# Antibody edits at a loop on an archaeal MIP18 family-like domain

The antibody in this exercise covers a largely nonpolar surface: a loop of serines, prolines and hydrophobic residues, plus parts of a second loop and neighbouring helices. The target is a MIP18 family-like domain-containing protein from unclassified Candidatus Bathyarchaeota. All structures and outcomes here come from computation, with no binding measured.

Target sequence: MITNVKEEETGVLKVEFVPSSPFCPIAFKLATDIKNAAMKVAGVKKALIYCRGHTMEQQINDMTNKEAQ

Starting antibody Fv: VH: QVQLVESGGGVVQPGRSLRLSCAASGFTSSNVVMHWVRQAPGKGLEWVALISYDSDIIYYSDSVKGRFTISRDNSKNTLYLQLKSLRPDDTAVYYCVGYELLILPGEILHWGQGTLVTVSS VL: DIQMTQSPSSLSASIGDRVTITCRASRHIYDVLNWYQHKPGRAPKLLIYEASKLEAGVPSRFSGSGSGTDFTFTISSLQPEDFATYYCQQDLSEPWAFGGGTKVDIK

Here is the predicted structure of the unmutated complex.
Amino acid sequence: MITNVKEEETGVLKVEFVPSSPFCPIAFKLATDIKNAAMKVAGVKKALIYCRGHTMEQQINDMTNKEAQ
Amino acid sequence: QVQLVESGGGVVQPGRSLRLSCAASGFTSSNVVMHWVRQAPGKGLEWVALISYDSDIIYYSDSVKGRFTISRDNSKNTLYLQLKSLRPDDTAVYYCVGYELLILPGEILHWGQGTLVTVSS
Amino acid sequence: DIQMTQSPSSLSASIGDRVTITCRASRHIYDVLNWYQHKPGRAPKLLIYEASKLEAGVPSRFSGSGSGTDFTFTISSLQPEDFATYYCQQDLSEPWAFGGGTKVDIK
Repeated sequence: MITNVKEEETGVLKVEFVPSSPFCPIAFKLATDIKNAAMKVAGVKKALIYCRGHTMEQQINDMTNKEAQ
Repeated sequence: QVQLVESGGGVVQPGRSLRLSCAASGFTSSNVVMHWVRQAPGKGLEWVALISYDSDIIYYSDSVKGRFTISRDNSKNTLYLQLKSLRPDDTAVYYCVGYELLILPGEILHWGQGTLVTVSS
Repeated sequence: DIQMTQSPSSLSASIGDRVTITCRASRHIYDVLNWYQHKPGRAPKLLIYEASKLEAGVPSRFSGSGSGTDFTFTISSLQPEDFATYYCQQDLSEPWAFGGGTKVDIK
């Protein structure tokens, strides 16, 4: 599922994942769960989560990476 | 209100072809994935195939791959299943299923009433 | 591919009884599981989605629980109209998989 993890700059983690289906009904929940897990890693101040291979990936990525919580 | 109406079922001989149609209306989203699901007499439900809204993603069950072709015509709001090389074990009620994927967690499933295909000599 | 194992395959119960049906997924499917009622000559009717959420218009005697791999469907007080076959179904990934069904006969 997770296909790429890298530190873009100090304290900023980028995570890419591919859901089990391009039509996965919980892809937004998965993205949110990955973000929450990444933020628990020591030294991480910001996590950018990208869903790939989903028919609504742009909308999911926009909502997941929105700064407002 | 979503409505799905299947048609094109009938009695055919083994080895022959048939085309099923599903007329669709009332979806609230343009991001609808269409499926076919069938049930043979006395058996459970079996997923057959899907097609994405833009027809770019198409999946088949192993039991029909190479024999059935799913397609859709969005200008007519119609889903198709072309059945070729029919076998007696393809005898089933064929259901059209609409899968509306929502941006916030969730989906909406809509079922048609089904159309019967009987394959016998 | 994900397999759904449903049990029992059939049961008989009296009006007013509590009926419990189980499904097990061959791998973790979160809560992405539906329960259907299917009567002969009719389309399957969605009763429960997301493992535990009741579909609109479905009587409250129907309920579902579970997550991960183990799921339970319950009819709290069986009514005469509940004679049907019940199916679980995962829609996390393709191919969709249905349980083998549970035929509920009313004594």

H: marks the antibody's heavy chain, L: its light chain, and unprefixed residues are the target's. Numbering runs sequentially along each chain. Each trial edits the incumbent, the best design so far, and is compared with it.

At the start, H:V33, H:L50, H:S52, H:I57 and H:L101 surround F23. CDR-H3 also reaches P25, F28 and the stretch from M56 to M63, while the light chain covers S20, S21, P25, I26 and L30.

## Trial 1

What does L:S93E do in CDR-L3?

Prediction: Computed binding goes up, and the variant becomes the incumbent. Serine rests against S20; glutamate keeps that contact and adds a hydrogen bond, although the backbone bond from L:L92 to S20 disappears. A longer side chain that accepts hydrogen bonds plausibly suits this polar edge.

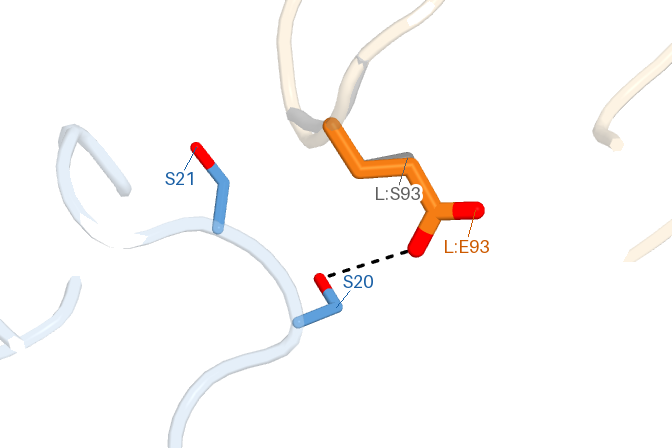
L:S93E beside S20 and S21, with the old side chain gray, the new one orange and target residues blue. These views use one predicted model apiece and draw its polar contacts as dashes; a bond that most other predictions lack is treated as absent in the text.

## Trial 2

How does H:L104E fare in CDR-H3?

Prediction: Computed binding stays about level, so the incumbent remains. Leucine lies against F28, whereas glutamate only grazes P25, F28 and M63. Meanwhile, H:L101 gains contact with P25 and L:V32 loses it. The leucine's hydrophobic contact appears dispensable.

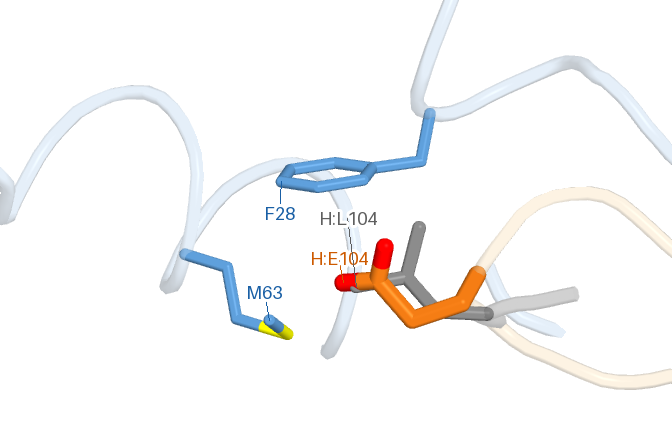
H:L104E shown with F28 and M63.

## Trial 3

What follows from H:Y59W + H:L101V + L:L92E?

Prediction: The variant is predicted to bind far worse and is discarded. In the incumbent, H:Y59 skims P22, H:L101 touches F23 and M56, and L:L92 meets I26. The variant cannot be placed reliably, so its contacts are unknown. Shortening one leucine and replacing another with a charge could weaken hydrophobic packing, but no edit can be singled out.

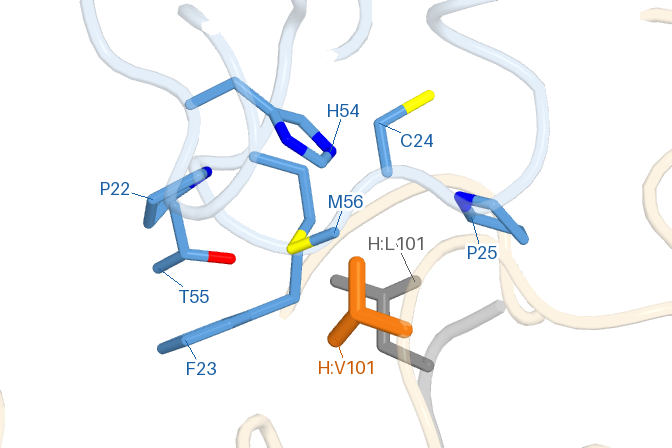
H:L101V among target residues including F23, P25 and M56.

## Trial 4

What happens with H:L104S?

Prediction: Little changes in computed binding, and the edit is not kept. Serine gives up the leucine's contact with F28 and finds no lasting partner, while L:V32 again loses P25. Like glutamate, it suggests that this position does not need a large hydrophobic side chain.

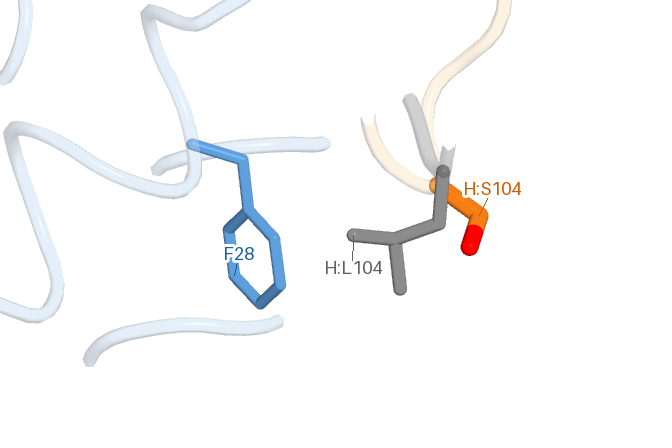
H:L104S near F28.

## Trial 5

What is the effect of L:E94F in CDR-L3?

Prediction: This edit is predicted to diminish binding sharply, and the incumbent stays. Glutamate hydrogen-bonds to S21, which a phenylalanine side chain cannot do. The variant's placement is uncertain, so the lost polar partner and the added bulk are only likely explanations.

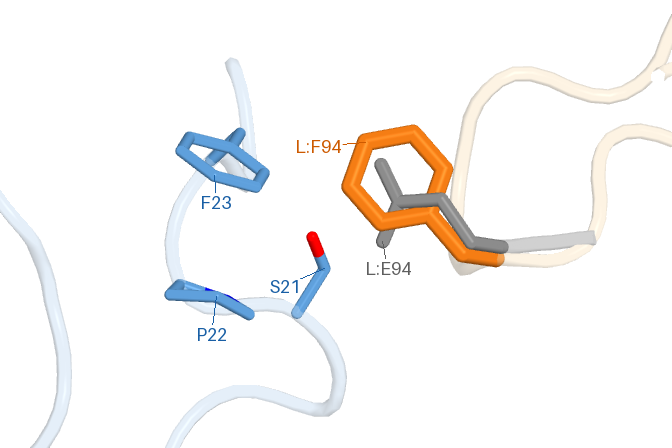
L:E94F laid onto the earlier design's pose, near S21, P22 and F23.

## Trial 6

How does H:V33W play out in CDR-H1?

Prediction: Computed binding goes down steeply, so valine stays. It forms part of the pocket around F23, and with tryptophan no dependable arrangement of the complex emerges. The large indole ring probably takes up room that F23 needs.

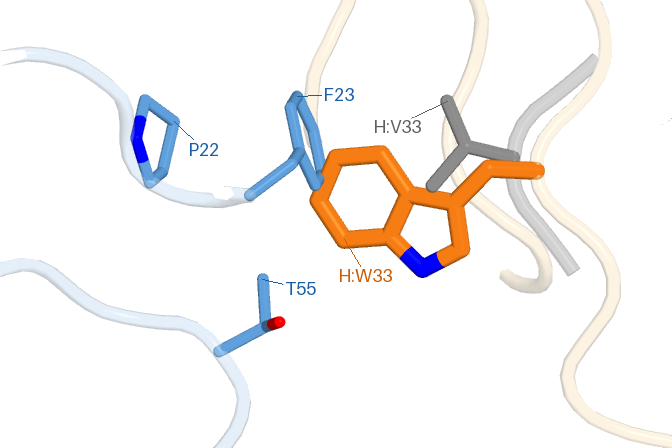
H:V33W overlaid on the earlier design's pose, with P22, F23 and T55.

## Trial 7

What comes of H:Y53H + H:I58K + H:P105G?

Prediction: The combination is predicted to boost binding, and all three edits enter the incumbent. The CDR-H2 positions H:53 and H:58 make no persistent target contact before or after. In CDR-H3, H:P105 makes none either, and its glycine replacement only brushes P25.

The larger changes are nearby: H:G106 forms a backbone-to-backbone hydrogen bond with P25, H:L101 gains contact with P25, and H:I103 loses M63. Replacing rigid proline with glycine may let the loop settle differently, though the three edits are not tested separately.

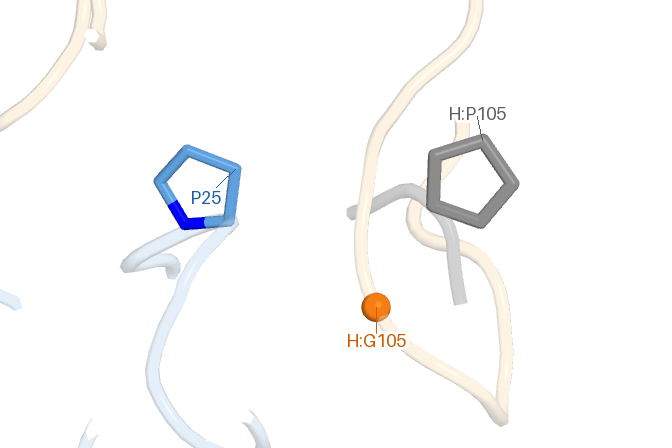
H:P105G beside P25, with the old binder laid onto the new pose.

## Trial 8

Where does H:G105S + L:Y30W lead?

Prediction: The pair is predicted to bind about as well as the incumbent and is not adopted. Tryptophan in CDR-L1 covers I26 and L30 as tyrosine does. Serine loses the glycine's faint touch on P25, the H:G106 backbone bond disappears, and H:I103 picks up I60. That bond is apparently either expendable or compensated here.

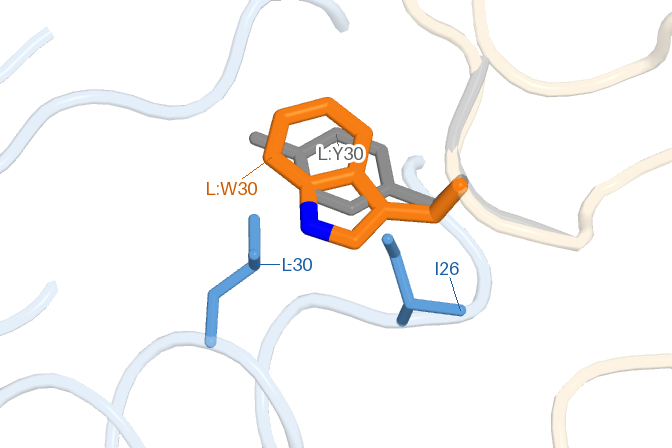
L:Y30W next to I26 and L30.

## Trial 9

What does H:L104G + H:E107A do in CDR-H3?

Prediction: The variant is predicted to bind better, and both edits are carried forward. H:L104, by now resting on M63, becomes a glycine that just skims F28 and M63. H:E107 lies against P25, which alanine scarcely reaches. H:Y99 takes up contact with P25 as H:L101 lets go.

Trimming the loop may let the tyrosine ring meet the proline, and it removes a charge from beside a nonpolar residue. The contribution of each edit is unresolved.

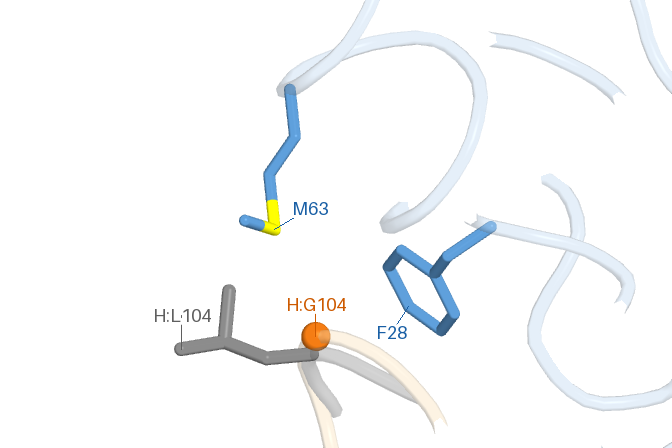
H:L104G shown with F28 and M63.

## Trial 10

How does H:A107L + L:L92I fare?

Prediction: Computed binding goes down by a wide margin, and the pair is dropped. Beforehand, H:A107 sits at the fringe of P25 and L:L92 meets I26; afterwards, the position of the antibody is uncertain. Leucine might crowd the area around P25, or isoleucine's branch near the backbone might fit poorly beside I26. Either or both could be responsible.

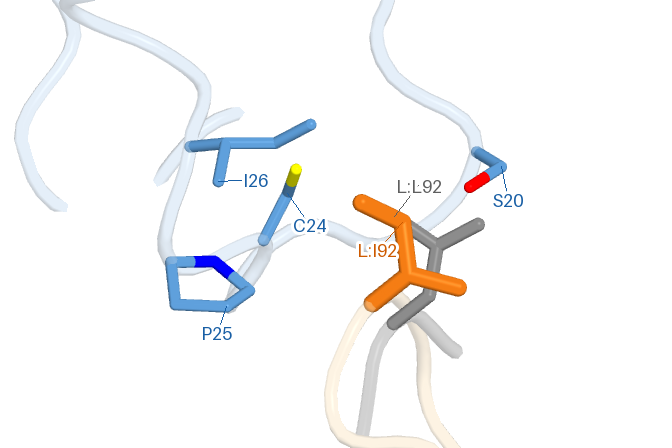
L:L92I laid onto the earlier design's pose, with S20, C24, P25 and I26.

## Trial 11

What results from H:V33A + H:L101I + H:G104H?

Prediction: These edits are predicted to diminish binding greatly, and none is kept. Alanine still touches F23, and isoleucine keeps the leucine's partners, F23 and M56. Histidine grazes M63, where glycine grazes both F28 and M63, and H:Y59 loses contact with P22. Such modest contact changes do not explain so large a drop, though a looser fit around F23 is possible.

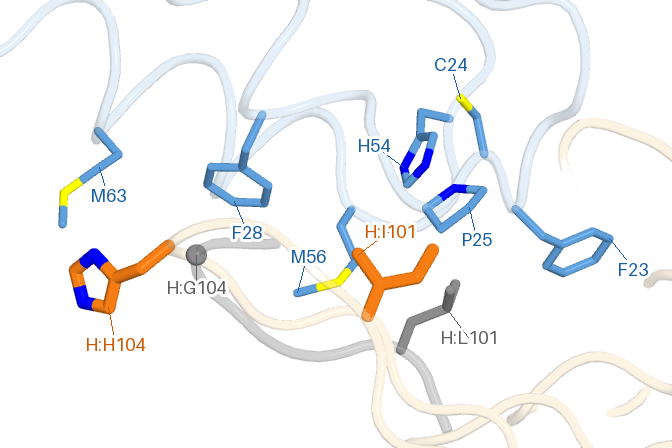
H:L101I and H:G104H among target residues including F23, F28, M56 and M63.

## Trial 12

What happens with H:Y99Q + L:E93S?

Prediction: The variant is predicted to bind worse, leaving the incumbent in place. Glutamine gives up the tyrosine's contact with P25 and only brushes F23. Serine loses the hydrogen bond to S20 and stays marginally in touch with S20 and S21. Trial 1 suggests that reverting L:E93 accounts for some of the loss; the tyrosine's share is unknown.

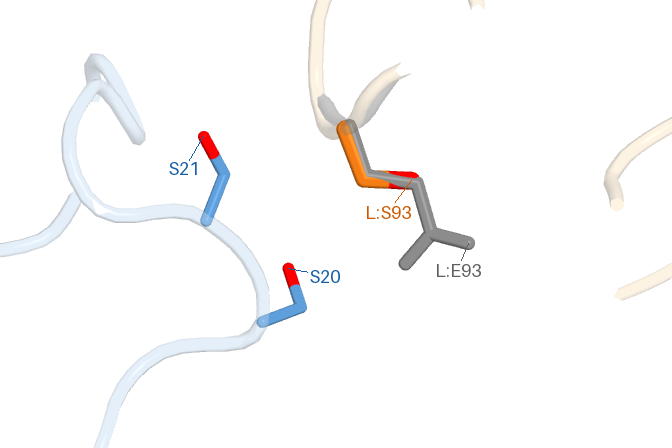
L:E93S beside S20 and S21.

## Trial 13

What is the outcome of H:G105F + L:V32W?

Prediction: Computed binding goes down heavily, and neither edit is retained. In the incumbent, H:G105 lightly touches P25 and F28, while L:V32 in CDR-L1 fits against P25 and I26. The variant yields no trustworthy placement. Two large rings aimed at the same patch may overfill it, although one alone might suffice.

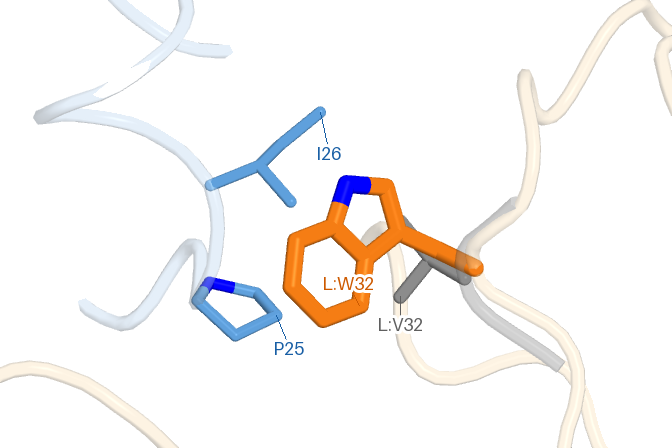
L:V32W overlaid on the earlier design's pose, with P25 and I26.

## Trial 14

What does L:Y30W do on its own?

Prediction: Computed binding is essentially unchanged, so tyrosine stays. Both rings lie against I26 and L30. In agreement with trial 8, this position seems to accept either aromatic, with the larger one finding no additional partner.

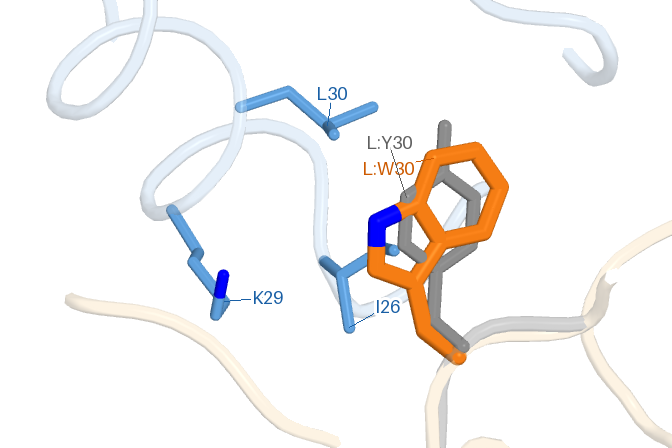
L:Y30W near I26, K29 and L30.

## Trial 15

How does H:I57L fare in CDR-H2?

Prediction: The variant is predicted to bind about equally well, and the incumbent stands. Leucine keeps the isoleucine's contacts with P22 and F23. At this side of the pocket, a hydrophobic side chain of the same size seems to serve with either branching pattern.

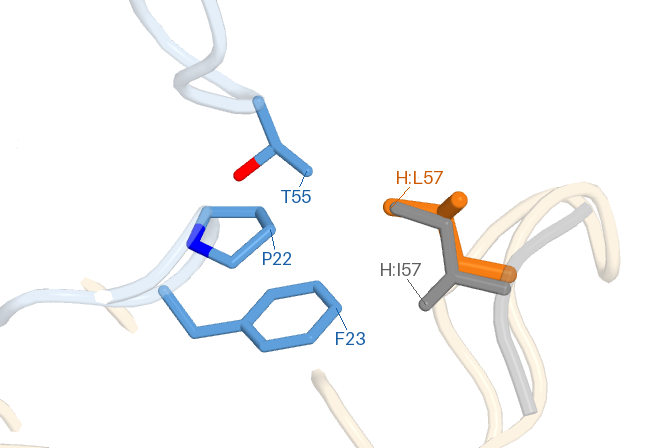
H:I57L with P22, F23 and T55.

## Trial 16

What follows from H:G106L in CDR-H3?

Prediction: The edit is predicted to diminish binding and is set aside. Glycine makes a backbone hydrogen bond with P25, whereas leucine loses the bond and makes only glancing contact. Since trial 8 loses the same bond at no clear cost, leucine's bulk or its restriction of the backbone probably matters too.

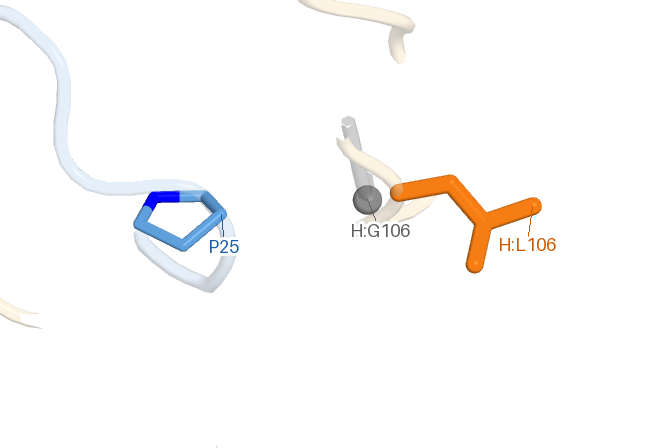
H:G106L beside P25.

## The final design

The best design is the incumbent from trial 9, carrying L:S93E + H:Y53H + H:I58K + H:L104G + H:P105G + H:E107A. It is predicted to bind far better than the starting antibody, with moderate confidence in the modelled interface. In that interface, H:N31 also hydrogen-bonds to T55 and contacts M56.

Final sequence: VH: QVQLVESGGGVVQPGRSLRLSCAASGFTSSNVVMHWVRQAPGKGLEWVALISHDSDIKYYSDSVKGRFTISRDNSKNTLYLQLKSLRPDDTAVYYCVGYELLIGGGAILHWGQGTLVTVSS VL: DIQMTQSPSSLSASIGDRVTITCRASRHIYDVLNWYQHKPGRAPKLLIYEASKLEAGVPSRFSGSGSGTDFTFTISSLQPEDFATYYCQQDLEEPWAFGGGTKVDIK

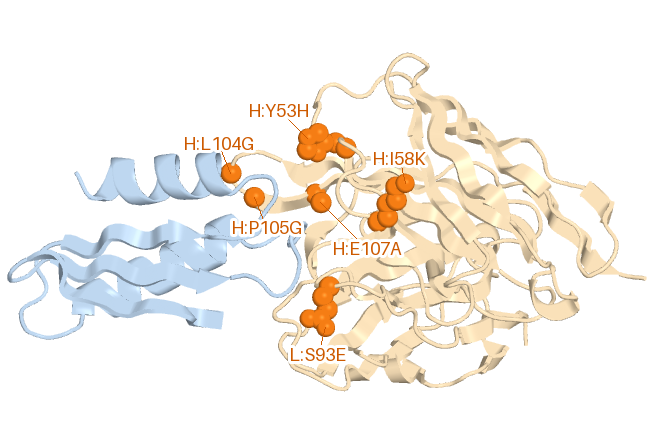
The whole final complex, with the target pale blue, the binder pale orange and side chains that differ from the start as orange spheres.

## What this target wants

The predictions favor a close, mostly hydrophobic fit around the loop from S20 to I26. F23 sits among H:V33, H:L50, H:S52, H:I57 and H:L101, all small or aliphatic, with leucine also tolerated at H:57. H:Y59 meets P22, while H:L101 and H:I103 cover M56. P25 and I26 are held by H:Y99, L:V32 and L:L92, with tyrosine or tryptophan at L:30 spanning I26 and L30.

At the polar edge, the predictions favor glutamates at L:93 and L:94, hydrogen-bonded to S20 and S21. In CDR-H3 they favor small residues from H:104 to H:107, with the clearest case for glycine at H:106; a hydrophobic contact from H:104 to F28 appears optional.

The single edits to avoid are H:V33W, L:E94F and H:G106L. Added bulk at L:32, H:105 or H:107 and replacements of H:L101 or L:L92 also call for caution, although they are predicted to diminish binding only as parts of combinations and are never tested alone.